# Fitting a minibinder to RecO

An arginine projects from a helix of the DNA repair protein RecO of Lactobacillus delbrueckii subsp. bulgaricus, offering a binder both a charged tip and a long hydrocarbon stem. Nearby lie a leucine-rich patch, a charged loop and an exposed strand.

The target sequence is: MAADLLDVHGLLFKRQQYKEADLLAKLWTKELGIVTVIAKGGMRPKSQLAAAVLPFTEGTFGILTRYKGISQLRTYKKLSQHDELFTDLDKNAYLSYLFDLADHAFSEYQKLGGYYDLLLVAFNRIVAGQDPEIIAQIVQLQLLDAFGVAPQLGACVICGKEKGIFDYSIAAGGVVCSDHFRSVSRLHLSPKATALIRTLALLPISRLGEIQIGEDLKKESRRAIAQIYQATVDLHLPSLRFLNEVRGS

The starting binder is: MAYKVKIDEDSEEEYFLTEEDIKSYLKSEEGQELIKKAKELKSGKLILILPKEDGSPEIKIVLNLE

Predicted structure:
């Protein structure tokens, strides 16, 4: 089977040492989705690949690939790197979690479509200092569709009502209006938290500007999203446990 | 859900966009008309105001048009 040498654009989001001097790394790419590459000799100080294999390096990666399995990292150009991630525990914890989550939502070499930009824009906004909790909630809510468990957030799951006072029901798979609060079990979210979740799930992250949300409301939506994920996706990610330790929940 | 929208914090004019307008990255007819109006007023943003059920402060989300 012939291998192709091509340029892919994206972000290195995970790496690990492989054998004595090599690295395995995962790339989030526009062209091929998630790709595992080997950087032969990448641990050596004088490696020509050393700059490209730093965590959260964005750029163009020249890879030799058969569109399956482990590809080989051959070249790079136009790297963008963010030294602050070495010393900013919060940003690093959020980014590690979000890409770990996304890594579980897609197969390698699966085209990502709009999810490519979802994660890449989230990365750049967290690096730029936007509230990483809100960015993470947007990503979490919008990735539910990629896991095949997208909730119905546009209208009451029972009657189709779009306006009114709403809560969330995990059992019913979406929002419920006050006319049906007695028909299903529900999370007992404040109407503001429910409205926030409905909004964050549909926002184009690339257009997000300033957002001002009180800490209590942000924690309420965080808890709701955690409950939704626990009941529908049920992943036990060490990166989430670490993030919870860093942010105190 | 329908979202109340303002082009400028100081404007008295209010507009409304649907969830579909927002979800489509404002590519809908209504979204494009609002972008056009914002450009005429030299605004690079829209201010999305979430529905509220009580006297609590409004939640505002800025959407950048560029």
């Amino acid at each position: 089977m012939a291998a192709d040498l091509l340029d892919v654009h994206g972000l290195l989001f995970k790496r690990q040492q492989y054998k004595e001097a090599d690295l395995l790394a995962k790339l989030w790419t526009k062209e091929l989705g998630i790709v595992t590459v080997i950087a032969k000799g990448g641990m050596r100080p004088k490696s020509q690949l050393a700059a490209a294999v730093l965590p959260f390096t964005e750029g163009t990666f020249g890879i030799l690939t058969r569109y399956k399995g482990i590809s080989q990292l051959r070249t790079y150009k136009k790297l963008s790197q963010h030294d602050e991630l070495f010393t900013d525990l919060d940003k690093n914890a959020y980014l590690s979690y979000l890409f770990d989550l996304a890594d579980h939502a897609f197969s390698e070499y699966q085209k990502l479509g709009g999810y490519y930009d979802l994660l890449l824009v989230a990365f750049n906004r967290i690096v730029a200092g936007q509230d990483p909790e809100i960015i993470a909630q947007i990503v979490q809510l919008q990735l539910l569709d990629a896991f095949g468990v997208a909730p119905q957030l546009g209208a009451c799951v029972i009657c189709g009502k779009e306006k009114g006072i709403f809560d969330y029901s995990i059992a019913a798979g979406g929002v419920v209006c006050s006319d049906h609060f007695r028909s299903v079990s529900r999370l007992h979210l404040s109407p503001k938290a429910t409205a926030l979740i409905r909004t964050l799930a549909l926002l184009p992250i690339s257009r997000l500007g300033e957002i001002q949300i009180g800490e209590d409301l942000k924690k309420e939506s965080r808890r709701a999203i955690a409950q939704i994920y626990q009941a529908t996706v049920d992943l036990h990610l060490p990166s989430l446990r670490f993030l919870n330790e860093v942010r105190g929940s | 859900m329908a979202y109340k929208v303002k082009i400028d914090e100081d404007s008295e004019e209010e507009y409304f966009l649907t969830e579909e307008d927002i979800k489509s990255y404002l590519k809908s007819e209504e979204g494009q008309e609002l972008i056009k109006k914002a450009k005429e007023l030299k605004s690079g943003k829209l201010i999305l105001i979430l529905p509220k059920e009580d006297g609590s402060p409004e939640i505002k989300i800025v959407l950048n048009l560029e």

All structures and effects on binding here come from a structure prediction model, so they are presumably sensible guesses, but none is measured.

The binder has 66 residues, and every residue numbered higher belongs to the target, including that arginine, R198. Each mutant is made from the best design so far, the incumbent, and compared with it.

## The strand edge and the loop facing R198

Binder K60, on strand 4, only grazes target E210, I211 and Q212. What does K60→R do? The mutant ranks about level with the start and is not kept. Arginine grazes the same residues, so exchanging one positive side chain for another apparently adds little.

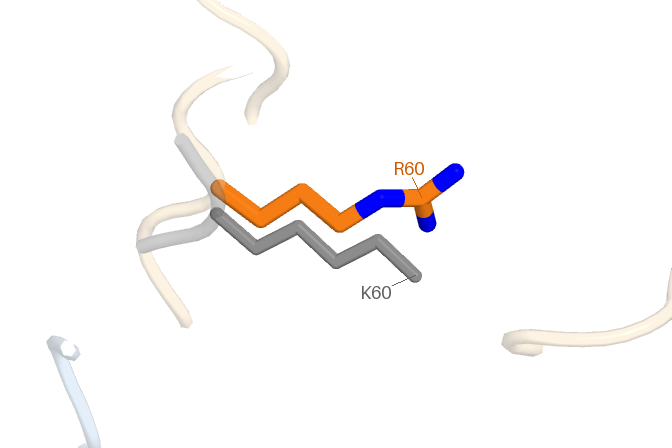
K60→R has no target residue near enough to draw; close-ups show the old side chain in gray, the new in orange and target residues in blue. Here and below, any dashes link polar atoms that lie close in one sampled model; some don't hold up in repeat predictions, and the text doesn't count them.

In the binder's loop, T18 has no steady target contact, while E19 forms a salt bridge with R198 and rests against L202. How do T18→E and E19→N fare together? The mutant comes out ahead in the prediction and becomes the incumbent. The pose shifts, E18 forms a salt bridge with target K163, and N19 makes a backbone hydrogen bond to R198. Moving the negative charge along the loop may suit this surface, but the comparison credits neither mutation alone.

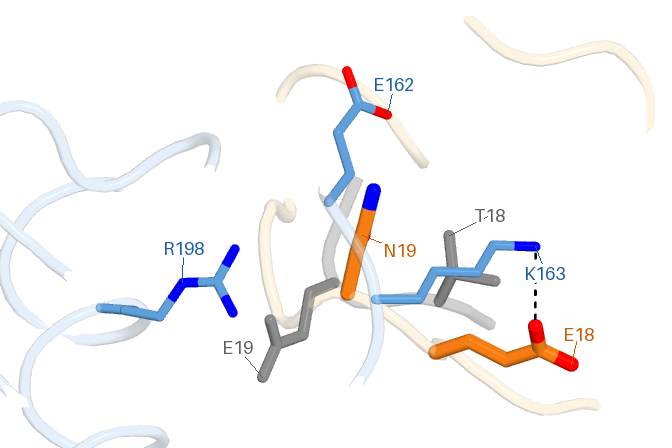
T18→E and E19→N are shown with target E162, K163 and R198, the old binder laid onto the new pose.

Binder M1 touches P191 and K192 and bonds backbone to backbone with G164, while D21 touches L202. What follows from M1→W with D21→L? The pair is predicted to be tolerated, and the incumbent stays. W1 lies against P191 and A195, and L21 against G154, R198 and L202. Losing the E18 salt bridge may offset the added hydrophobic contact.

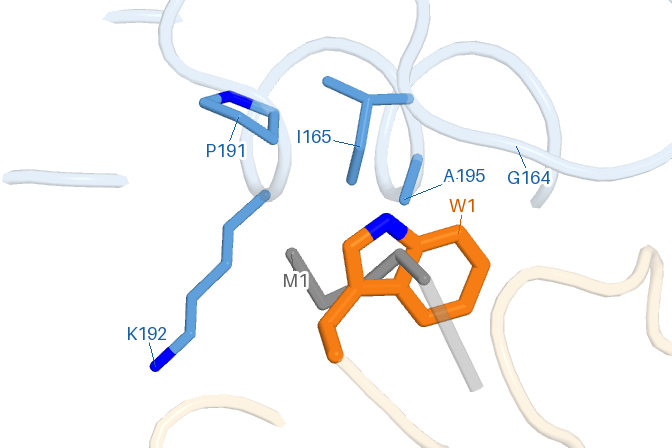
M1→W is shown with target G164, I165, P191, K192 and A195.

Binder I61, on strand 4, sits against T199 and I211. What happens with I61→H? The mutant is far less likely to bind, by the model, and is discarded. It cannot be placed reliably on the target, so there are no new contacts to interpret. A polar ring probably fits poorly where a branched hydrocarbon meets the target's helix and strand.

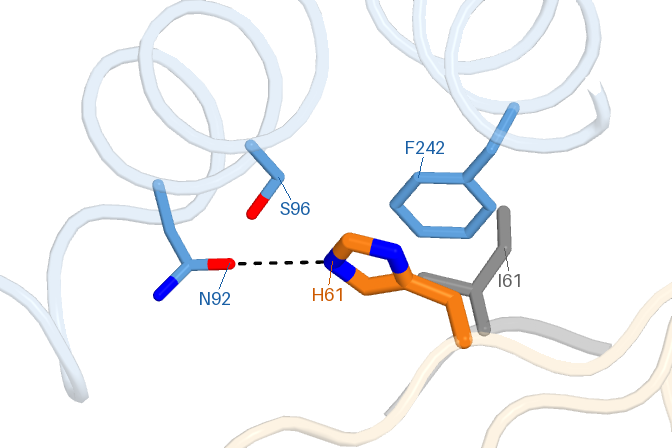
I61→H is shown with target N92, S96 and F242, the old binder laid onto the new pose.

Binder V62 lies against G209 and E210 and pairs with their backbone. How does V62→Y compare? Its rank is essentially unchanged, so valine stays. Tyrosine keeps the backbone bonds and still touches E210. Both residues favor strands, which may matter more here than size.

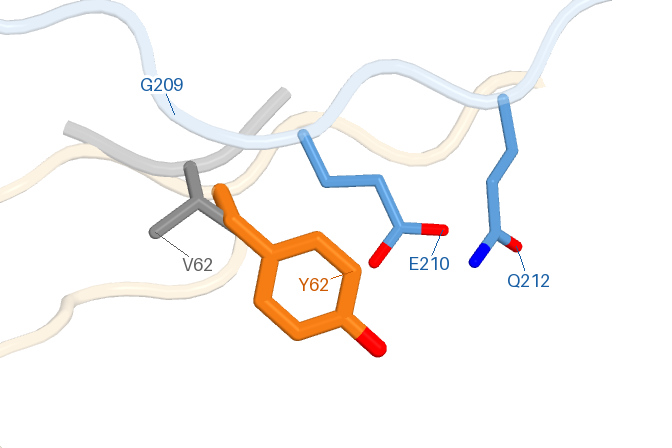
V62→Y is shown with target G209, E210 and Q212.

In the shifted pose, binder K60 forms a salt bridge with E210, touches Q212 and pairs with its backbone. What does K60→R do in this setting? It ranks slightly higher and is carried forward. Arginine makes the same contacts, while elsewhere binder I22 reaches L203 and E58 reaches K192. The direct contacts do not explain the small gain, though it suggests that a mutation's value depends on the surrounding pose.

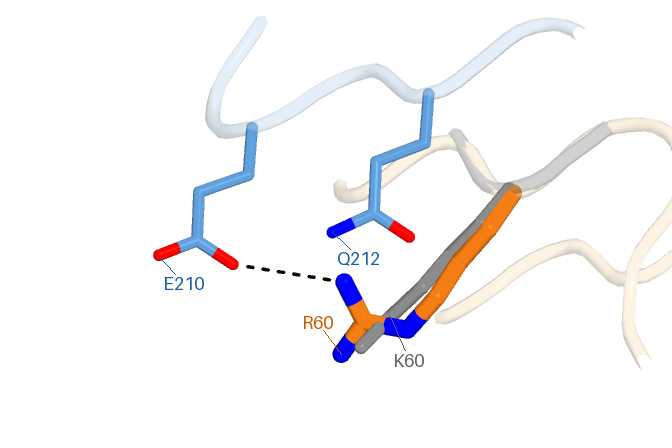
K60→R is shown with target E210 and Q212.

## The binder's sheet against the target's helix and strand

Binder Y3, on strand 1, leans on T199 and hydrogen bonds to it. What is the effect of Y3→L? It is predicted to be tolerated, but is not adopted. Leucine still touches T199, which suggests that the hydrogen bond is dispensable.

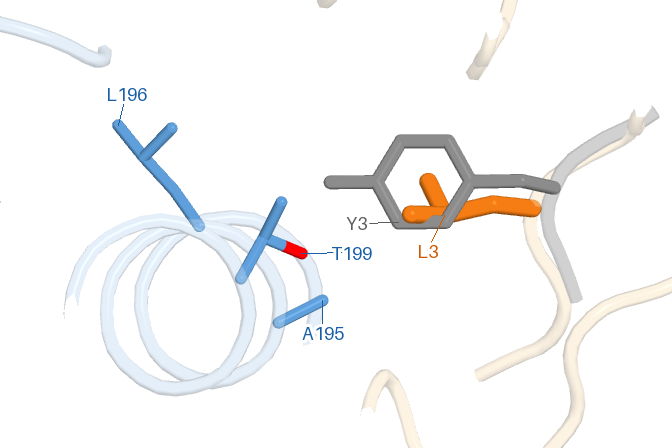
Y3→L is shown with target A195, L196 and T199.

What if the same tyrosine on T199 undergoes Y3→I instead? This mutant comes out behind in the prediction, and tyrosine stays. Isoleucine touches A195 in place of T199, and binder E9 comes near the like charge of E210. Branching next to the backbone may keep isoleucine from reaching where leucine and tyrosine do.

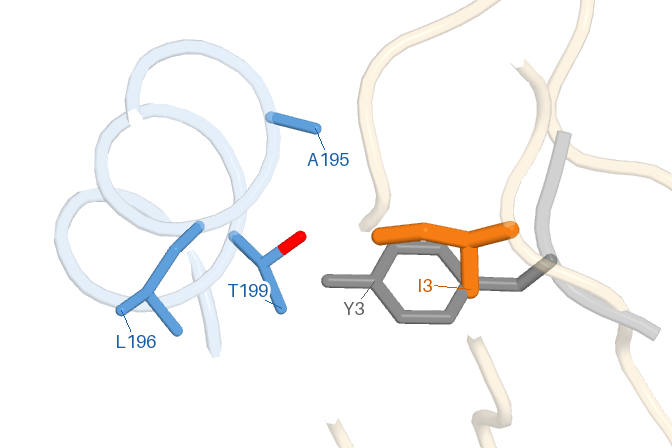
Y3→I is shown with target A195, L196 and T199.

Binder V62 still pairs with G209 and E210. How does V62→N fare? It ranks lower and is dropped. Asparagine retains the local contacts, so these do not explain the result, although the distant E18 salt bridge is lost. It favors strands less than valine or tyrosine and may make the pairing less stable.

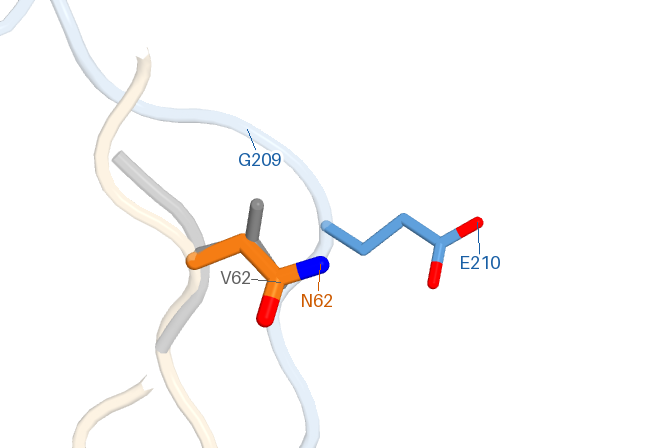
V62→N is shown with target G209 and E210.

Binder E58 touches K192 and L217 and pairs with the backbone of G214. What does E58→H change? The mutant is about as likely to bind, by the model, and the incumbent stands. Histidine keeps those contacts and adds hydrogen bonds to K192 and D216. Such bonds may gain little because they replace bonds to water.

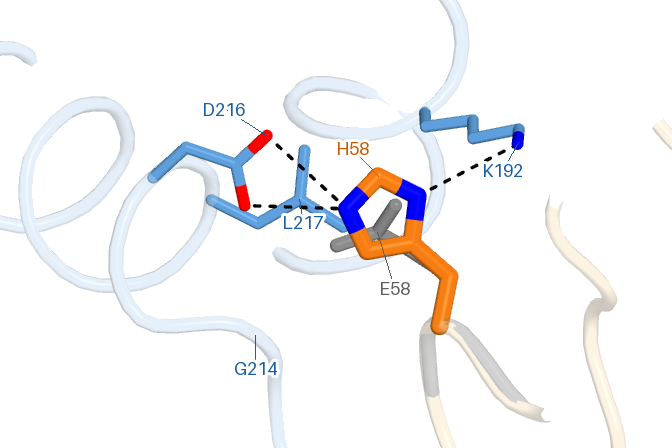
E58→H is shown with target K192, G214, D216 and L217.

## Around the target's lysines and R207

Binder E18 lies along K163 and forms a salt bridge with it. Where does E18→P rank? It comes out level in the prediction and is not kept. Proline hardly reaches K163, so the salt bridge appears not to be essential.

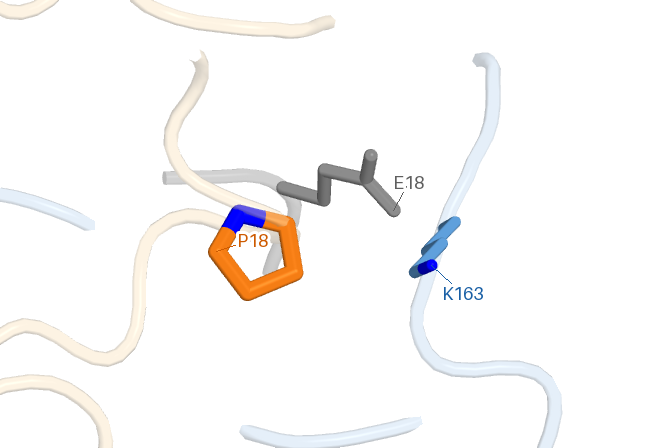
E18→P is shown with target K163.

Binder P51, on strand 3, makes a backbone hydrogen bond to K192. What comes of P51→W? It is predicted to be damaging and is rejected. The bond survives, but binder M1 loses G164 and P191, and Y3 no longer presses against T199. The bulky ring may be displacing neighboring parts of the binder.

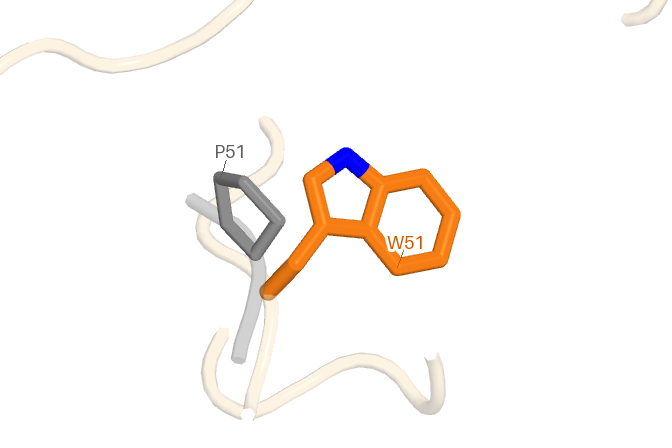
P51→W is shown with no target residue near enough to draw.

Binder L26, on helix 1, just brushes R207. Does L26→Y alter the ranking? Hardly at all, so leucine remains. Tyrosine settles against R207, but binder N64 loses a hydrogen bond to that same arginine, and the changes may cancel.

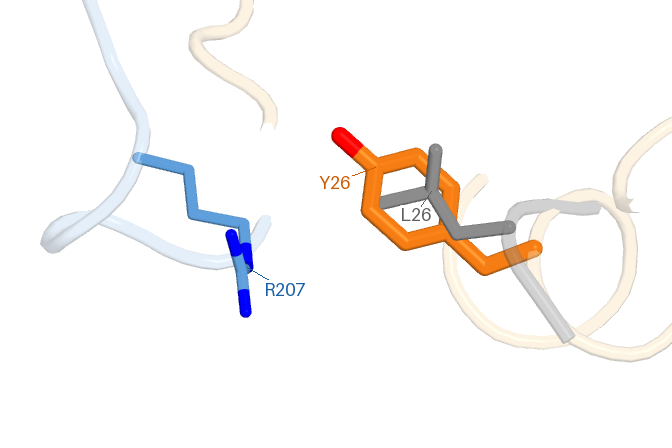
L26→Y is shown with target R207.

Back at binder P51, with its backbone bond to K192, what does P51→E do? It is predicted to be tolerated, without displacing the incumbent. Glutamate keeps the bond and forms no salt bridge with K192. Proline itself thus seems unnecessary, which supports bulk as the trouble with tryptophan.

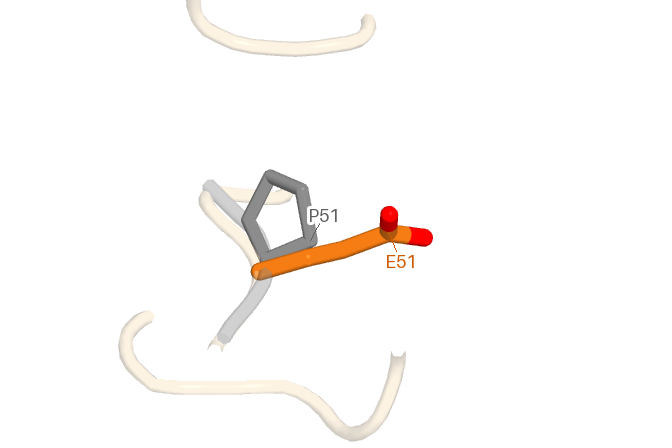
P51→E is shown with no target residue in drawing range.

## The loop and helix over E162, R198 and L202

Binder N19 touches E162 and makes a backbone hydrogen bond to R198. What happens with N19→G? The mutant ranks about the same, and asparagine stays. Glycine gives up E162 but keeps the backbone bond, so the asparagine side chain seems to contribute little.

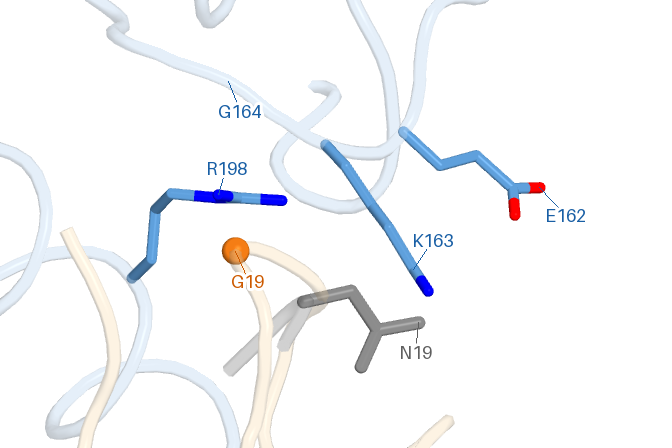
N19→G is shown with target E162, K163, G164 and R198.

Binder E20 rests on A195 and R198 and forms a salt bridge with the latter. How does E20→F fare? It is predicted to be advantageous, and the mutant becomes the incumbent. Phenylalanine covers the same residues without the salt bridge, while binder N19 gains a hydrogen bond to E162 and K23 a backbone bond with L202. The alanine methyl group and the arginine stem probably form a surface better matched by a ring than by a charge.

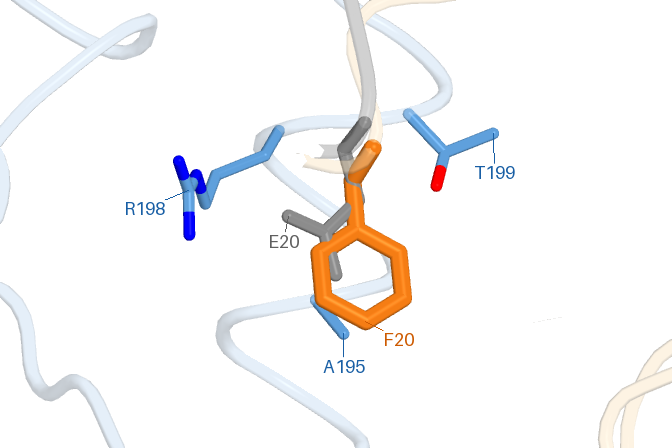
E20→F is shown with target A195, R198 and T199.

Binder I22, on helix 1, nestles against L203 and P204. What does I22→W bring? The mutant is less likely to bind, by the model, and is set aside. Tryptophan touches P204 and R207 but leaves L203, and the nearby binder loop loses its bonds to E162 and K163. The ring is probably too large for the space isoleucine fills.

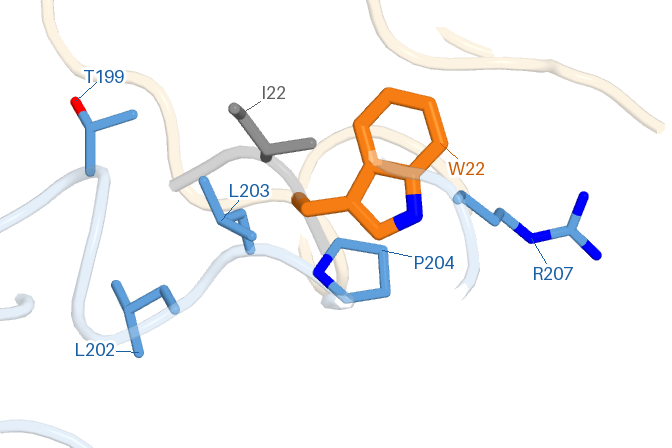
I22→W is shown with target T199, L202, L203, P204 and R207.

Binder N19 now hydrogen bonds to E162 as well as R198. What if N19→E restores the starting residue? The mutant comes out behind in the prediction, so N19 is retained. Glutamate touches E162 and K163, loses both hydrogen bonds and puts its negative charge beside that of E162. Since glycine is tolerated in the previous incumbent, repulsion is a likelier cause than the loss of asparagine.

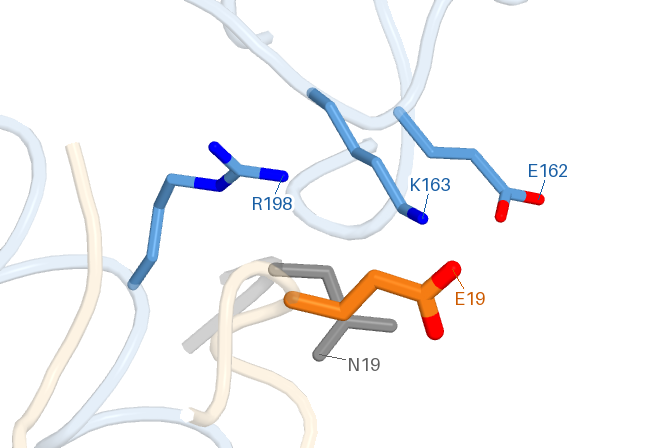
N19→E is shown with target E162, K163 and R198.

Binder D21 lies against L202. What is the result of D21→F? It ranks lower and is not adopted. Phenylalanine leaves L202 for G154 and E162, while the E18 salt bridge, the N19 bond to E162 and the I22 contact with P204 disappear. The ring may pull the loop out of place, a cost not evident with the smaller leucine, tested only alongside M1→W.

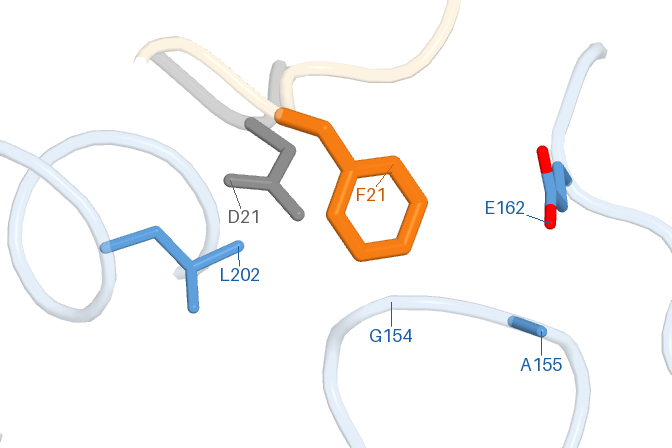
D21→F is shown with target G154, A155, E162 and L202.

## The whole interface

The best design carries T18→E, E19→N, E20→F and K60→R, and by the model it is far more likely to bind than the start. Its interface is predicted with confidence.

Its sequence is: MAYKVKIDEDSEEEYFLENFDIKSYLKSEEGQELIKKAKELKSGKLILILPKEDGSPEIRIVLNLE

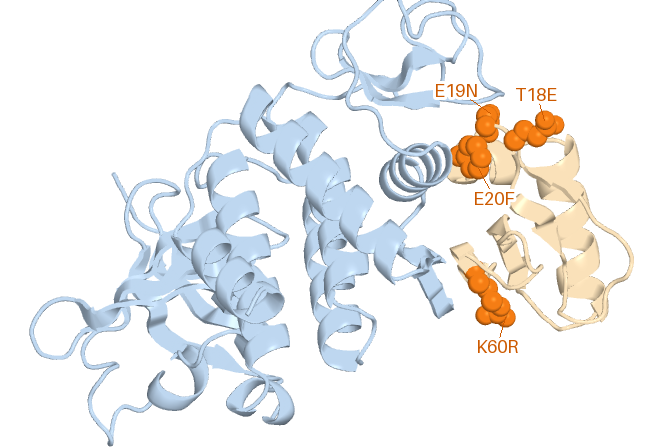
The final complex shows the target in pale blue and the binder in pale orange, with side chains that differ from the start as orange spheres.

The predictions favor a binder strand, from position 58 to 64, that pairs with the target backbone between R207 and G214. Along it they favor a hydrophobic isoleucine at 61 against I211, a strand former such as valine or tyrosine at 62 and, slightly, arginine over lysine at 60 beside E210.

Over the target helix, they favor an aromatic ring at binder position 20 on A195 and R198, isoleucine at 22 against L203 and P204, and tyrosine or leucine at 3 to reach T199. Position 19 does best uncharged, while the salt bridge from 18 appears optional.

Above all, the predictions disfavor histidine at 61. They also count against an acid at 19 beside E162, asparagine at 62, isoleucine at 3, and large aromatic rings at 21, 22 and 51.